# Reading the mutations in a minibinder against a nucleotidyl transferase domain

The target is a polymerase nucleotidyl transferase domain-containing protein from an Actinomycetes bacterium, possibly just one domain of it. The site is a largely hydrophobic helix face, bordered by strands and loops carrying charged residues.

Target sequence: MKNKLEELKVERVTIIELAKKHKAFNVAVFGSVARGNENSKSDIDFLVDFELGASLIDQAALRIDLCELLETEIDLISRKALRASDRNILQDAIYI

Starting minibinder, 63 residues: SAEEAIAEYVKEEFGDVNLYLGDDDDDDDDDDDNSRELNKKVTKAISKYFKENPDALKEALKA

The two are predicted to dock like this:
């Protein structure tokens, strides 16, 4: 697979299931993958919402599952962690 | 429990850290990059812990 965004589309159902498993929803990608500017070594940057009661344990577990699924480095950010300086992330986000 | 073990691990590495993501009942604007960077570092450390202790991951998710 030459394009990470295409790979994410192939794995969409699994990604959503993994997110639900870890109390996450509204899964989106951002960064170079969302812009189509990634190289083969780029991380995949995910943006998600977490349910009330979720913890960094849930976030870490989701990151591990996605890393194993996609066989690449995963950077995962809770949408609640975004600040005003991160507005470009919201503009780039492509929802799975 | 696995959750307690992970909390101890995080405490040893980072001190007392709020592990909860979805609780935003009462806070005004969290003011800085440090919160996000700390969460990223803590998440990476927990991920490393789970890679080294895969049974702990399964136990933590069952709760």
């Amino acid at each position: 697979m030459k394009n990470k965004l295409e790979e994410l589309k192939v794995e969409r159902v699994t990604i959503i299931e993994l997110a639900k498993k870890h109390k996450a929803f509204n899964v989106a990608v951002f960064g170079s993958v969302a812009r189509g500017n990634e190289n083969s070594k780029s991380d995949i940057d995910f943006l998600v919402d977490f349910e009330l009661g979720a913890s960094l344990i849930d976030q870490a577990a989701l990151r591990i599952d996605l890393c194993e699924l996609l066989e690449t480095e995963i950077d995962l950010i809770s949408r609640k962690a975004l600040r005003a300086s991160d507005r470009n992330i919201l503009q780039d986000a492509i929802y799975i | 429990s696995a959750e307690e073990a992970i909390a101890e691990y995080v405490k040893e590495e980072f001190g007392d850290v709020n592990l909860y993501l979805g609780d935003d009942d009462d806070d005004d604007d969290d003011d800085d990059d440090n919160s996000r960077e700390l969460n990223k570092k803590v998440t990476k450390a927990i991920s490393k812990y789970f890679k080294e202790n895969p049974d702990a991951l399964k136990e933590a998710l069952k709760a």

The binder has three helices, with a long, aspartate-rich loop between the first two. All structures and binding changes here are computed, not measured in the lab.

## 1. Leu19 to Trp, Ala60 to Phe

This pair leaves predicted affinity about as is. Trp19 keeps the loop's backbone hydrogen bond to target Leu56 and spreads onto Ser55 and Ile57. In helix 3, Phe60 covers target Ile57, Asp58 and Ala61, where alanine only grazed Ile57. The extra contact brings no evident benefit, so the starting design remains the running best.

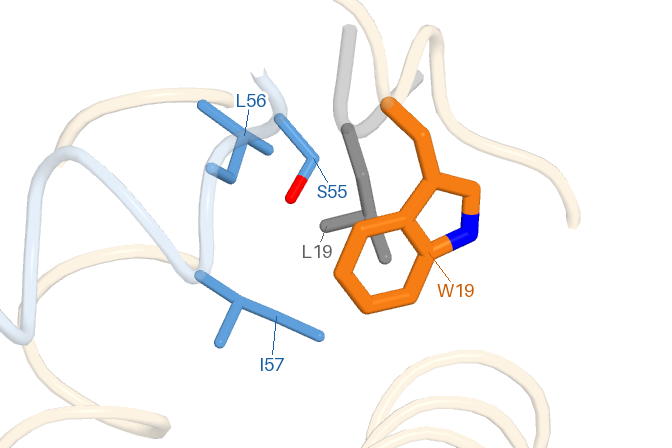
Leu19 to Trp, with the old side chain gray, the new one orange, and target Ser55, Leu56 and Ile57 blue. Throughout, dashed lines are the polar contacts of just the one model drawn; the discussion ignores those that don't recur across predictions.

## 2. Asp29 to Gly, Leu61 to Phe

In this variant, modelled recognition of the target roughly equals that of the running best. Gly29 gives up a faint contact with target Arg83, while Phe61 keeps leucine's contact with target His22 and adds Ile57, Asp58 and Ala61. Again a broader footprint doesn't pay, and neither mutation is kept.

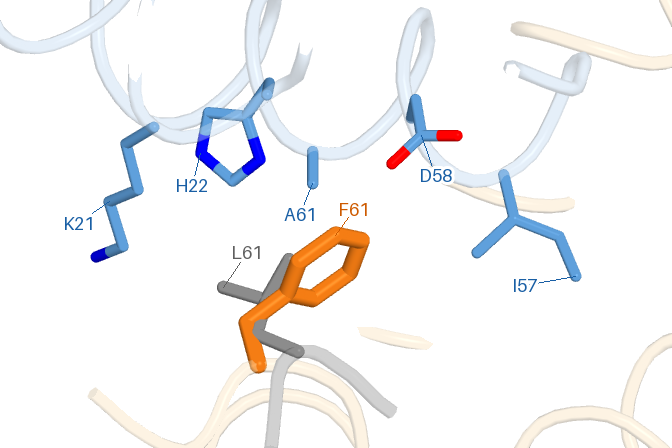
Leu61 to Phe beside target His22, Ile57, Asp58 and Ala61.

## 3. Ile6 to Thr, Asp24 to Ile, Asp30 to Val

Together these weaken predicted binding. Beforehand, Ile6 rests on target Ile57, Asp24 brushes target Lys80, and Asp30 forms a salt bridge with target Arg83. The variant cannot be placed reliably on the target, so there are no new contacts to explain the loss. It is dropped.

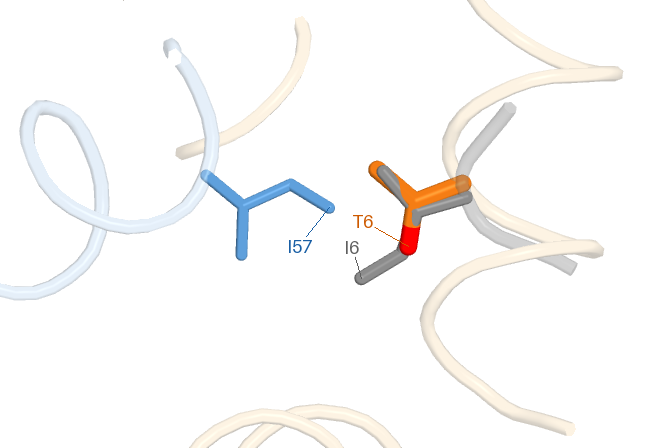
Ile6 to Thr beside target Ile57.

## 4. Gly22 to Asp, Arg36 to Lys, Lys44 to Arg

This trio improves predicted affinity. Where glycine only skimmed a target loop, Asp22 meets its Leu52 and hydrogen-bonds to the Gly53 backbone. In helix 2, Lys36 retains the salt bridge to target Asp86 and lays its hydrocarbon stem against Ile77 and Ile89. Position 44, previously unengaged, now pairs with target Asp75, despite the like charge of target Arg63 nearby. Any of these could help, and all are carried forward.

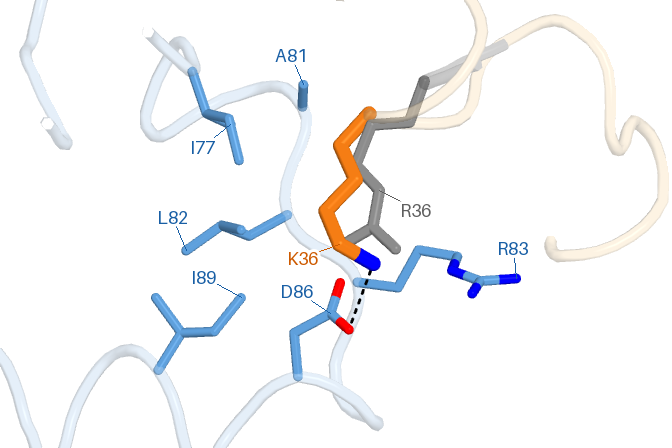
Arg36 to Lys among target Ile77, Asp86 and Ile89.

## 5. Ile6 to Met, Asp22 to Glu

With these mutations, computed recognition is level with the running best. Met6 sits on target Ile57 as isoleucine did. The longer Glu22 touches target Phe50, Glu51, Leu52 and Lys80 but loses the hydrogen bond to Gly53, perhaps an even trade. Neither is adopted.

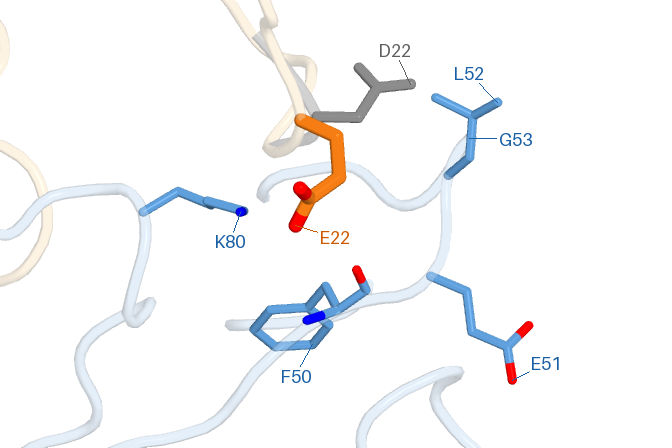
Asp22 to Glu near target Phe50, Glu51, Leu52, Gly53 and Lys80.

## 6. Leu19 to Phe, Asp24 to Ile, Asp26 to Pro

These loop mutations improve predicted binding. Phe19 preserves the backbone bond to target Leu56 and adds Ser55 and Ile57. Ile24 exchanges a salt bridge with target Lys80 for packing against Lys80 and Ala81. Pro26 lightly meets target Lys80, Leu82 and Arg83, where aspartate had no lasting contact. A stiffer, less acidic loop may settle more easily, though no mutation is isolated. All three stay.

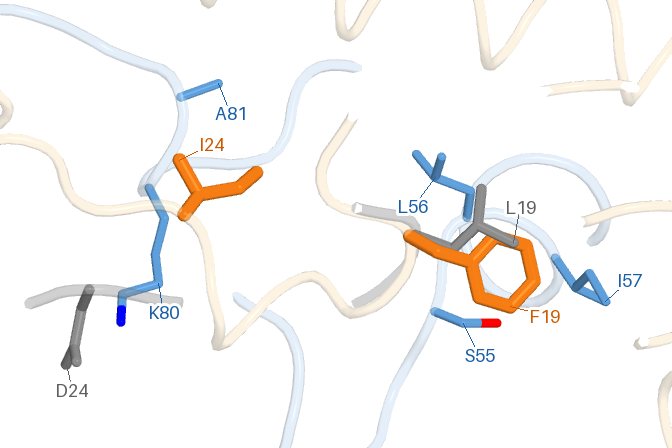
Leu19 to Phe and Asp24 to Ile with target Ser55, Leu56, Ile57, Lys80 and Ala81.

## 7. Lys36 to Met, Val42 to Ala, Leu57 to Lys

Expected affinity is essentially unchanged by this set. Met36 holds on to target Ile77 but loses Ala81, Leu82, Asp86 and Ile89, and Ala42 draws back from target Leu56. Lys57 turns a marginal contact into packing on target Ile64 and a salt bridge with Asp65, which may compensate. The running best stands.

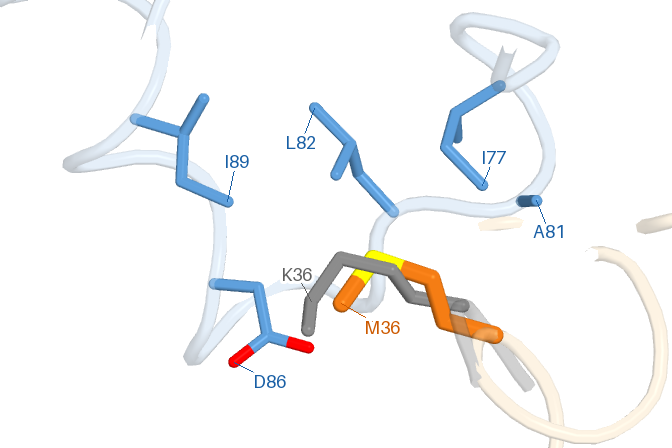
Lys36 to Met among target Ile77, Ala81, Leu82, Asp86 and Ile89.

## 8. Val17 to Thr, Leu21 to Ile

In this variant, predicted recognition about matches the running best. Thr17 loses a glancing contact with target Leu56. Ile21 swaps target Leu56 for Lys80 while keeping Phe50, Ser55 and the backbone bond to Ala54. Either aliphatic shape seems to fit, and neither mutation is retained.

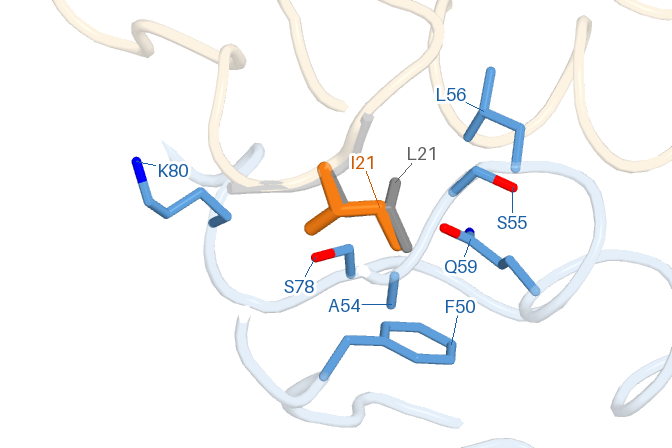
Leu21 to Ile near target Phe50, Ala54, Ser55, Leu56 and Lys80.

## 9. Asn18 to Pro, Ser35 to Pro

The two prolines improve modelled binding. The contacts don't explain it: position 18 still only grazes target Leu56, and Pro35 stays against target Arg83 while losing serine's hydrogen bond to the Ala81 backbone. Proline restricts backbone motion, so it might preorganize the loop or the start of helix 2. Both join the running best.

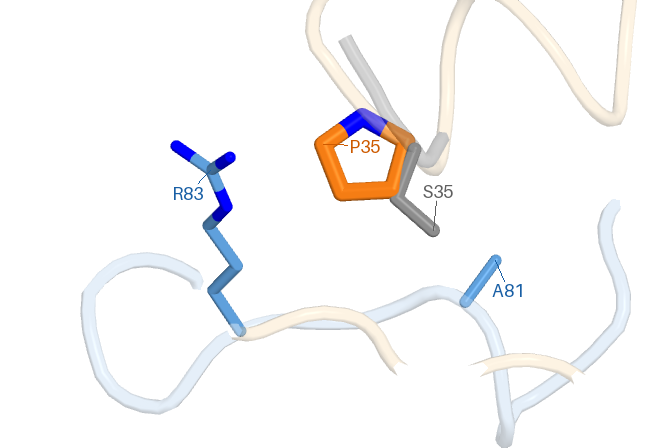
Ser35 to Pro beside target Ala81 and Arg83.

## 10. Asp22 to Lys, Ser47 to Pro

This pair sharply weakens predicted affinity and leaves no trustworthy bound model. In the running best, Asp22 and Ser47 hydrogen-bond to the target backbone at Gly53 and Ala60, respectively. Proline within helix 2 removes the hydroxyl and probably distorts the helix, while Lys22 puts positive charge near target Lys80. Either could be responsible, and both are discarded.

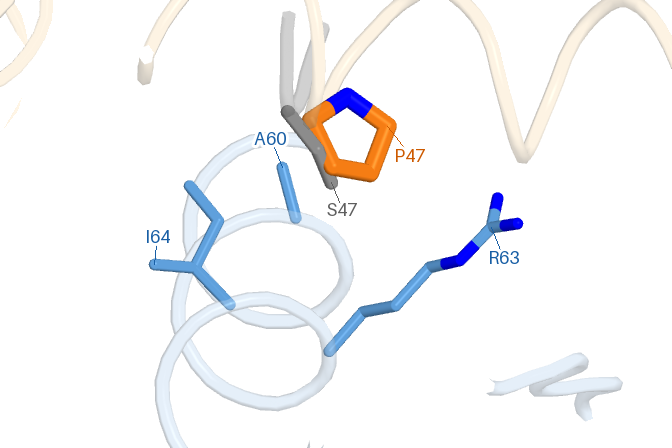
Ser47 to Pro near target Ala60, Arg63 and Ile64.

## 11. Asp22 to Gly, Lys36 to Tyr

Here computed recognition is poorer than in the running best. Gly22 loses its hold on target Leu52 and Gly53. Tyr36 keeps the hydrophobic contacts and reaches target Phe30, but cannot replace lysine's salt bridge to Asp86. The lost polar interactions plausibly outweigh the added packing, and the variant is set aside.

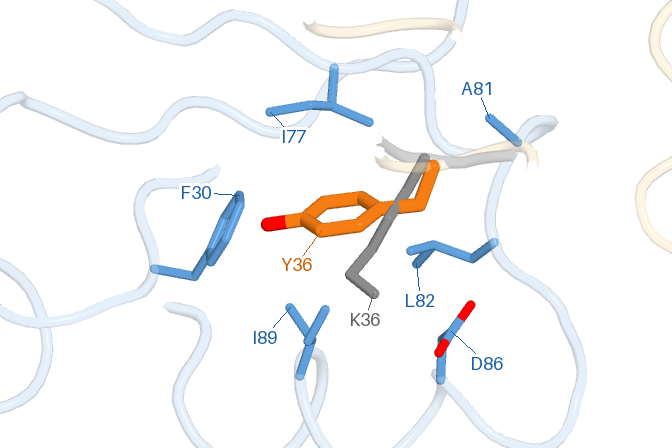
Lys36 to Tyr among target Phe30, Ile77, Leu82, Asp86 and Ile89.

## 12. Pro35 to Glu, Asn39 to Ile

These mutations weaken predicted binding. Glu35 loses proline's contact with target Arg83. Asn39 hydrogen-bonds to target Gln59 and the Ser78 backbone, whereas Ile39 has no polar side-chain group and merely brushes target Leu56 and Gln59. Losing the amide is a likely cost, though inseparable from losing the proline. Neither is kept.

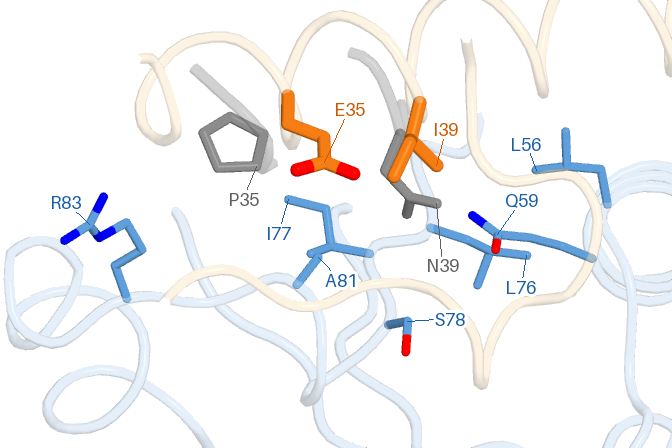
Asn39 to Ile and Pro35 to Glu with target Gln59, Ser78, Ala81 and Arg83.

## 13. Glu3 to Ile, Asp30 to Val, Ile46 to Val, Leu57 to Met

This combination improves expected affinity. Ile3 replaces a charged neighbor of target Ile57 with a nonpolar one, and Met57 settles onto target Ala61 and Ile64, which leucine hardly reached. Val46 keeps target Ala60 but releases Leu56, which binder Val10 now contacts. Position 30 is unengaged before and after, while binder Asp29 gains a salt bridge to target Arg83. Better hydrophobic matching is a reasonable guess, and all four go forward.

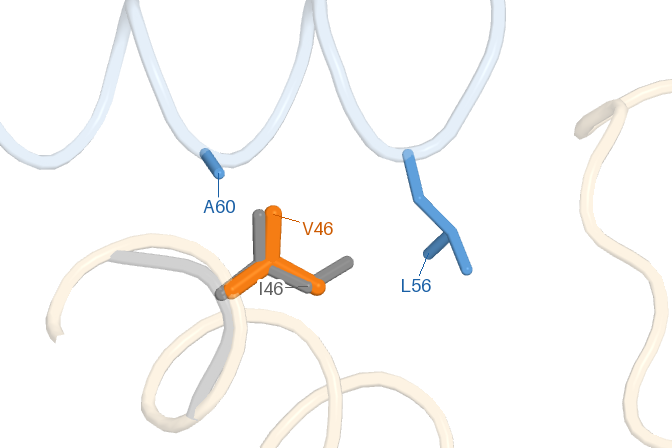
Ile46 to Val beside target Leu56 and Ala60.

## 14. Asp28 to Lys, Val42 to Ala, Lys62 to Ala

In this variant, modelled recognition is improved over the running best. Position 28 still skims target Arg83, position 42 still meets target Leu56, and position 62 stays off the interface. Binder Thr43 gains contact with target Ala60, so helix 2 may sit closer. However, Ala42 also appears in the neutral variant 7, and the cause is uncertain. All three are adopted.

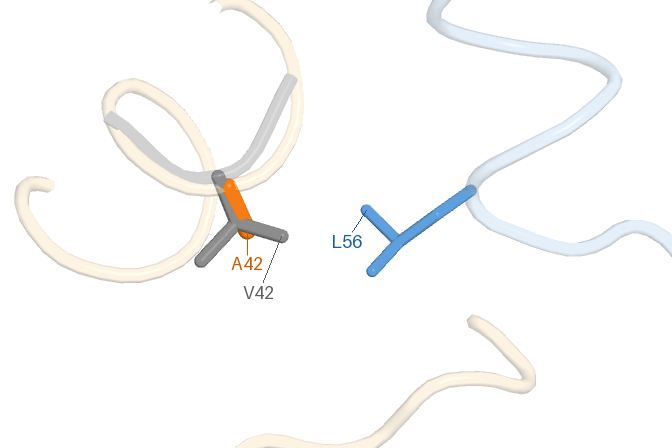
Val42 to Ala beside target Leu56.

## 15. Pro35 to Thr, Asn39 to Ser

This pair weakens computed binding. Thr35 gives up proline's packing on target Ala81 and scarcely reaches Arg83. Ser39 is polar but apparently too short for asparagine's bonds to target Gln59 and Ser78. As in variant 12, the two positions change together, so the cost can't be assigned to one. The running best stands.

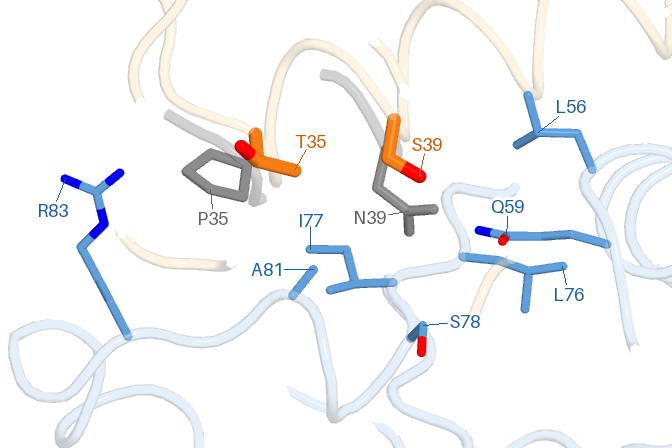
Asn39 to Ser and Pro35 to Thr with target Gln59, Ser78, Ala81 and Arg83.

## 16. Phe19 to Leu, Leu21 to Tyr, Lys36 to Ile

Predicted affinity falls steeply with these three. Leu19 loses target Ser55, and Ile36 loses target Ile89 and offers no positive charge to Asp86. Tyr21 gains hydrogen bonds to target Gln59 and Lys80, yet binder Asp22, Ile24 and Pro26 lose interactions with target Lys80, Ala81 and Arg83, respectively. The larger ring may be displacing the loop. None is carried forward.

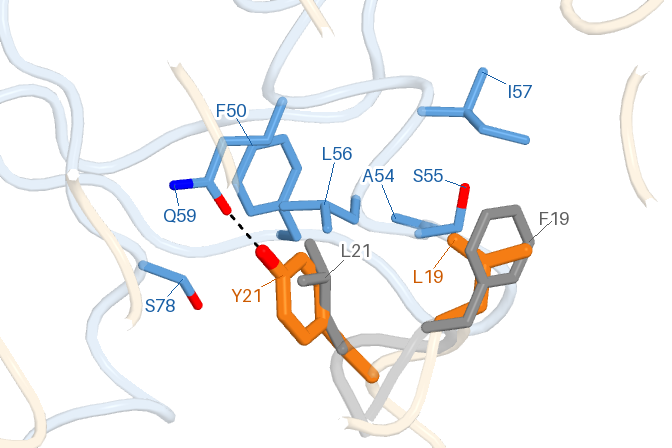
Leu21 to Tyr and Phe19 to Leu near target Phe50, Ser55, Leu56 and Gln59.

## 17. Ile6 to Thr, Ala56 to Ile

These two improve predicted binding and are kept. Thr6 touches target Ile57 as isoleucine did, and binder position 56 has no stable target contact either way, so the contacts offer no explanation. Every mutation from the unfavorable variant 3 has now entered through an improved variant, suggesting that their effects depend on the surrounding sequence.

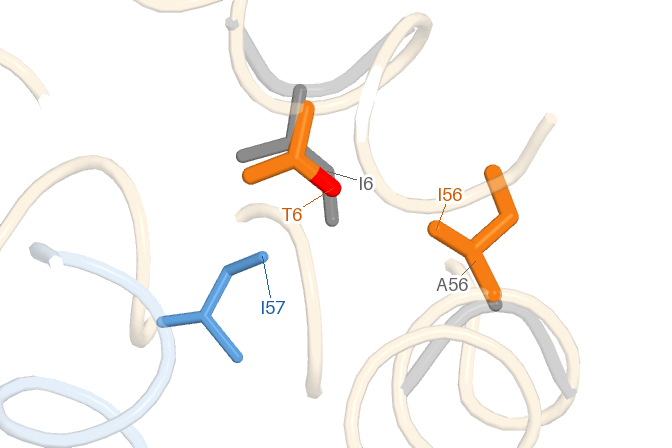
Ile6 to Thr and Ala56 to Ile with target Ile57.

## What this target wants

Variant 17 is the overall best, with a confidently modelled interface and far better predicted binding than the start.

Final sequence: SAIEATAEYVKEEFGDVPFYLDDIDPDKDVDDDNPKELNKKATRAVSKYFKENPDIMKEALAA

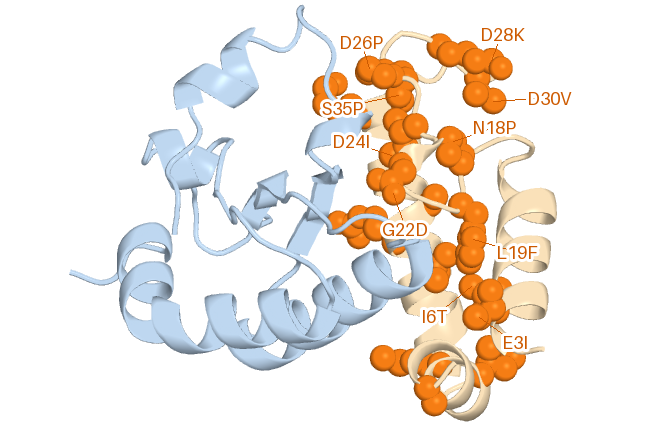
The final complex, with the target pale blue, the binder pale orange, and side chains that differ from the start as orange spheres.

The predictions favor mostly nonpolar cover over target Leu56, Ile57, Ala60, Ala61 and Ile64, supplied by binder Ile3, Val10, Phe19, Ala42, Val46, Phe50, Met57 and Leu61. Extra aromatic bulk at binder positions 60 and 61 shows no advantage.

In the binder loop, they favor backbone bonds from positions 19 and 21 to target Leu56 and Ala54, an aliphatic side chain at 21, an acid at 22, a hydrophobic residue at 24, and prolines at 18 and 26.

Along helix 2, the favored pattern starts with Pro35 and Lys36, whose stem and charge suit target Ile77, Ile89 and Asp86. The amide of binder Asn39 links target Gln59 and Ser78, binder Arg44 faces target Asp43, Glu73 and Asp75, and binder Ser47 bonds to the target Ala60 backbone.

The predictions disfavor binders with proline at 47 and lysine at 22, tyrosine at 21, tyrosine or isoleucine at 36, or replacements for Pro35 and Asn39. Because these mutations all come in groups, treat each single-position preference as an inference.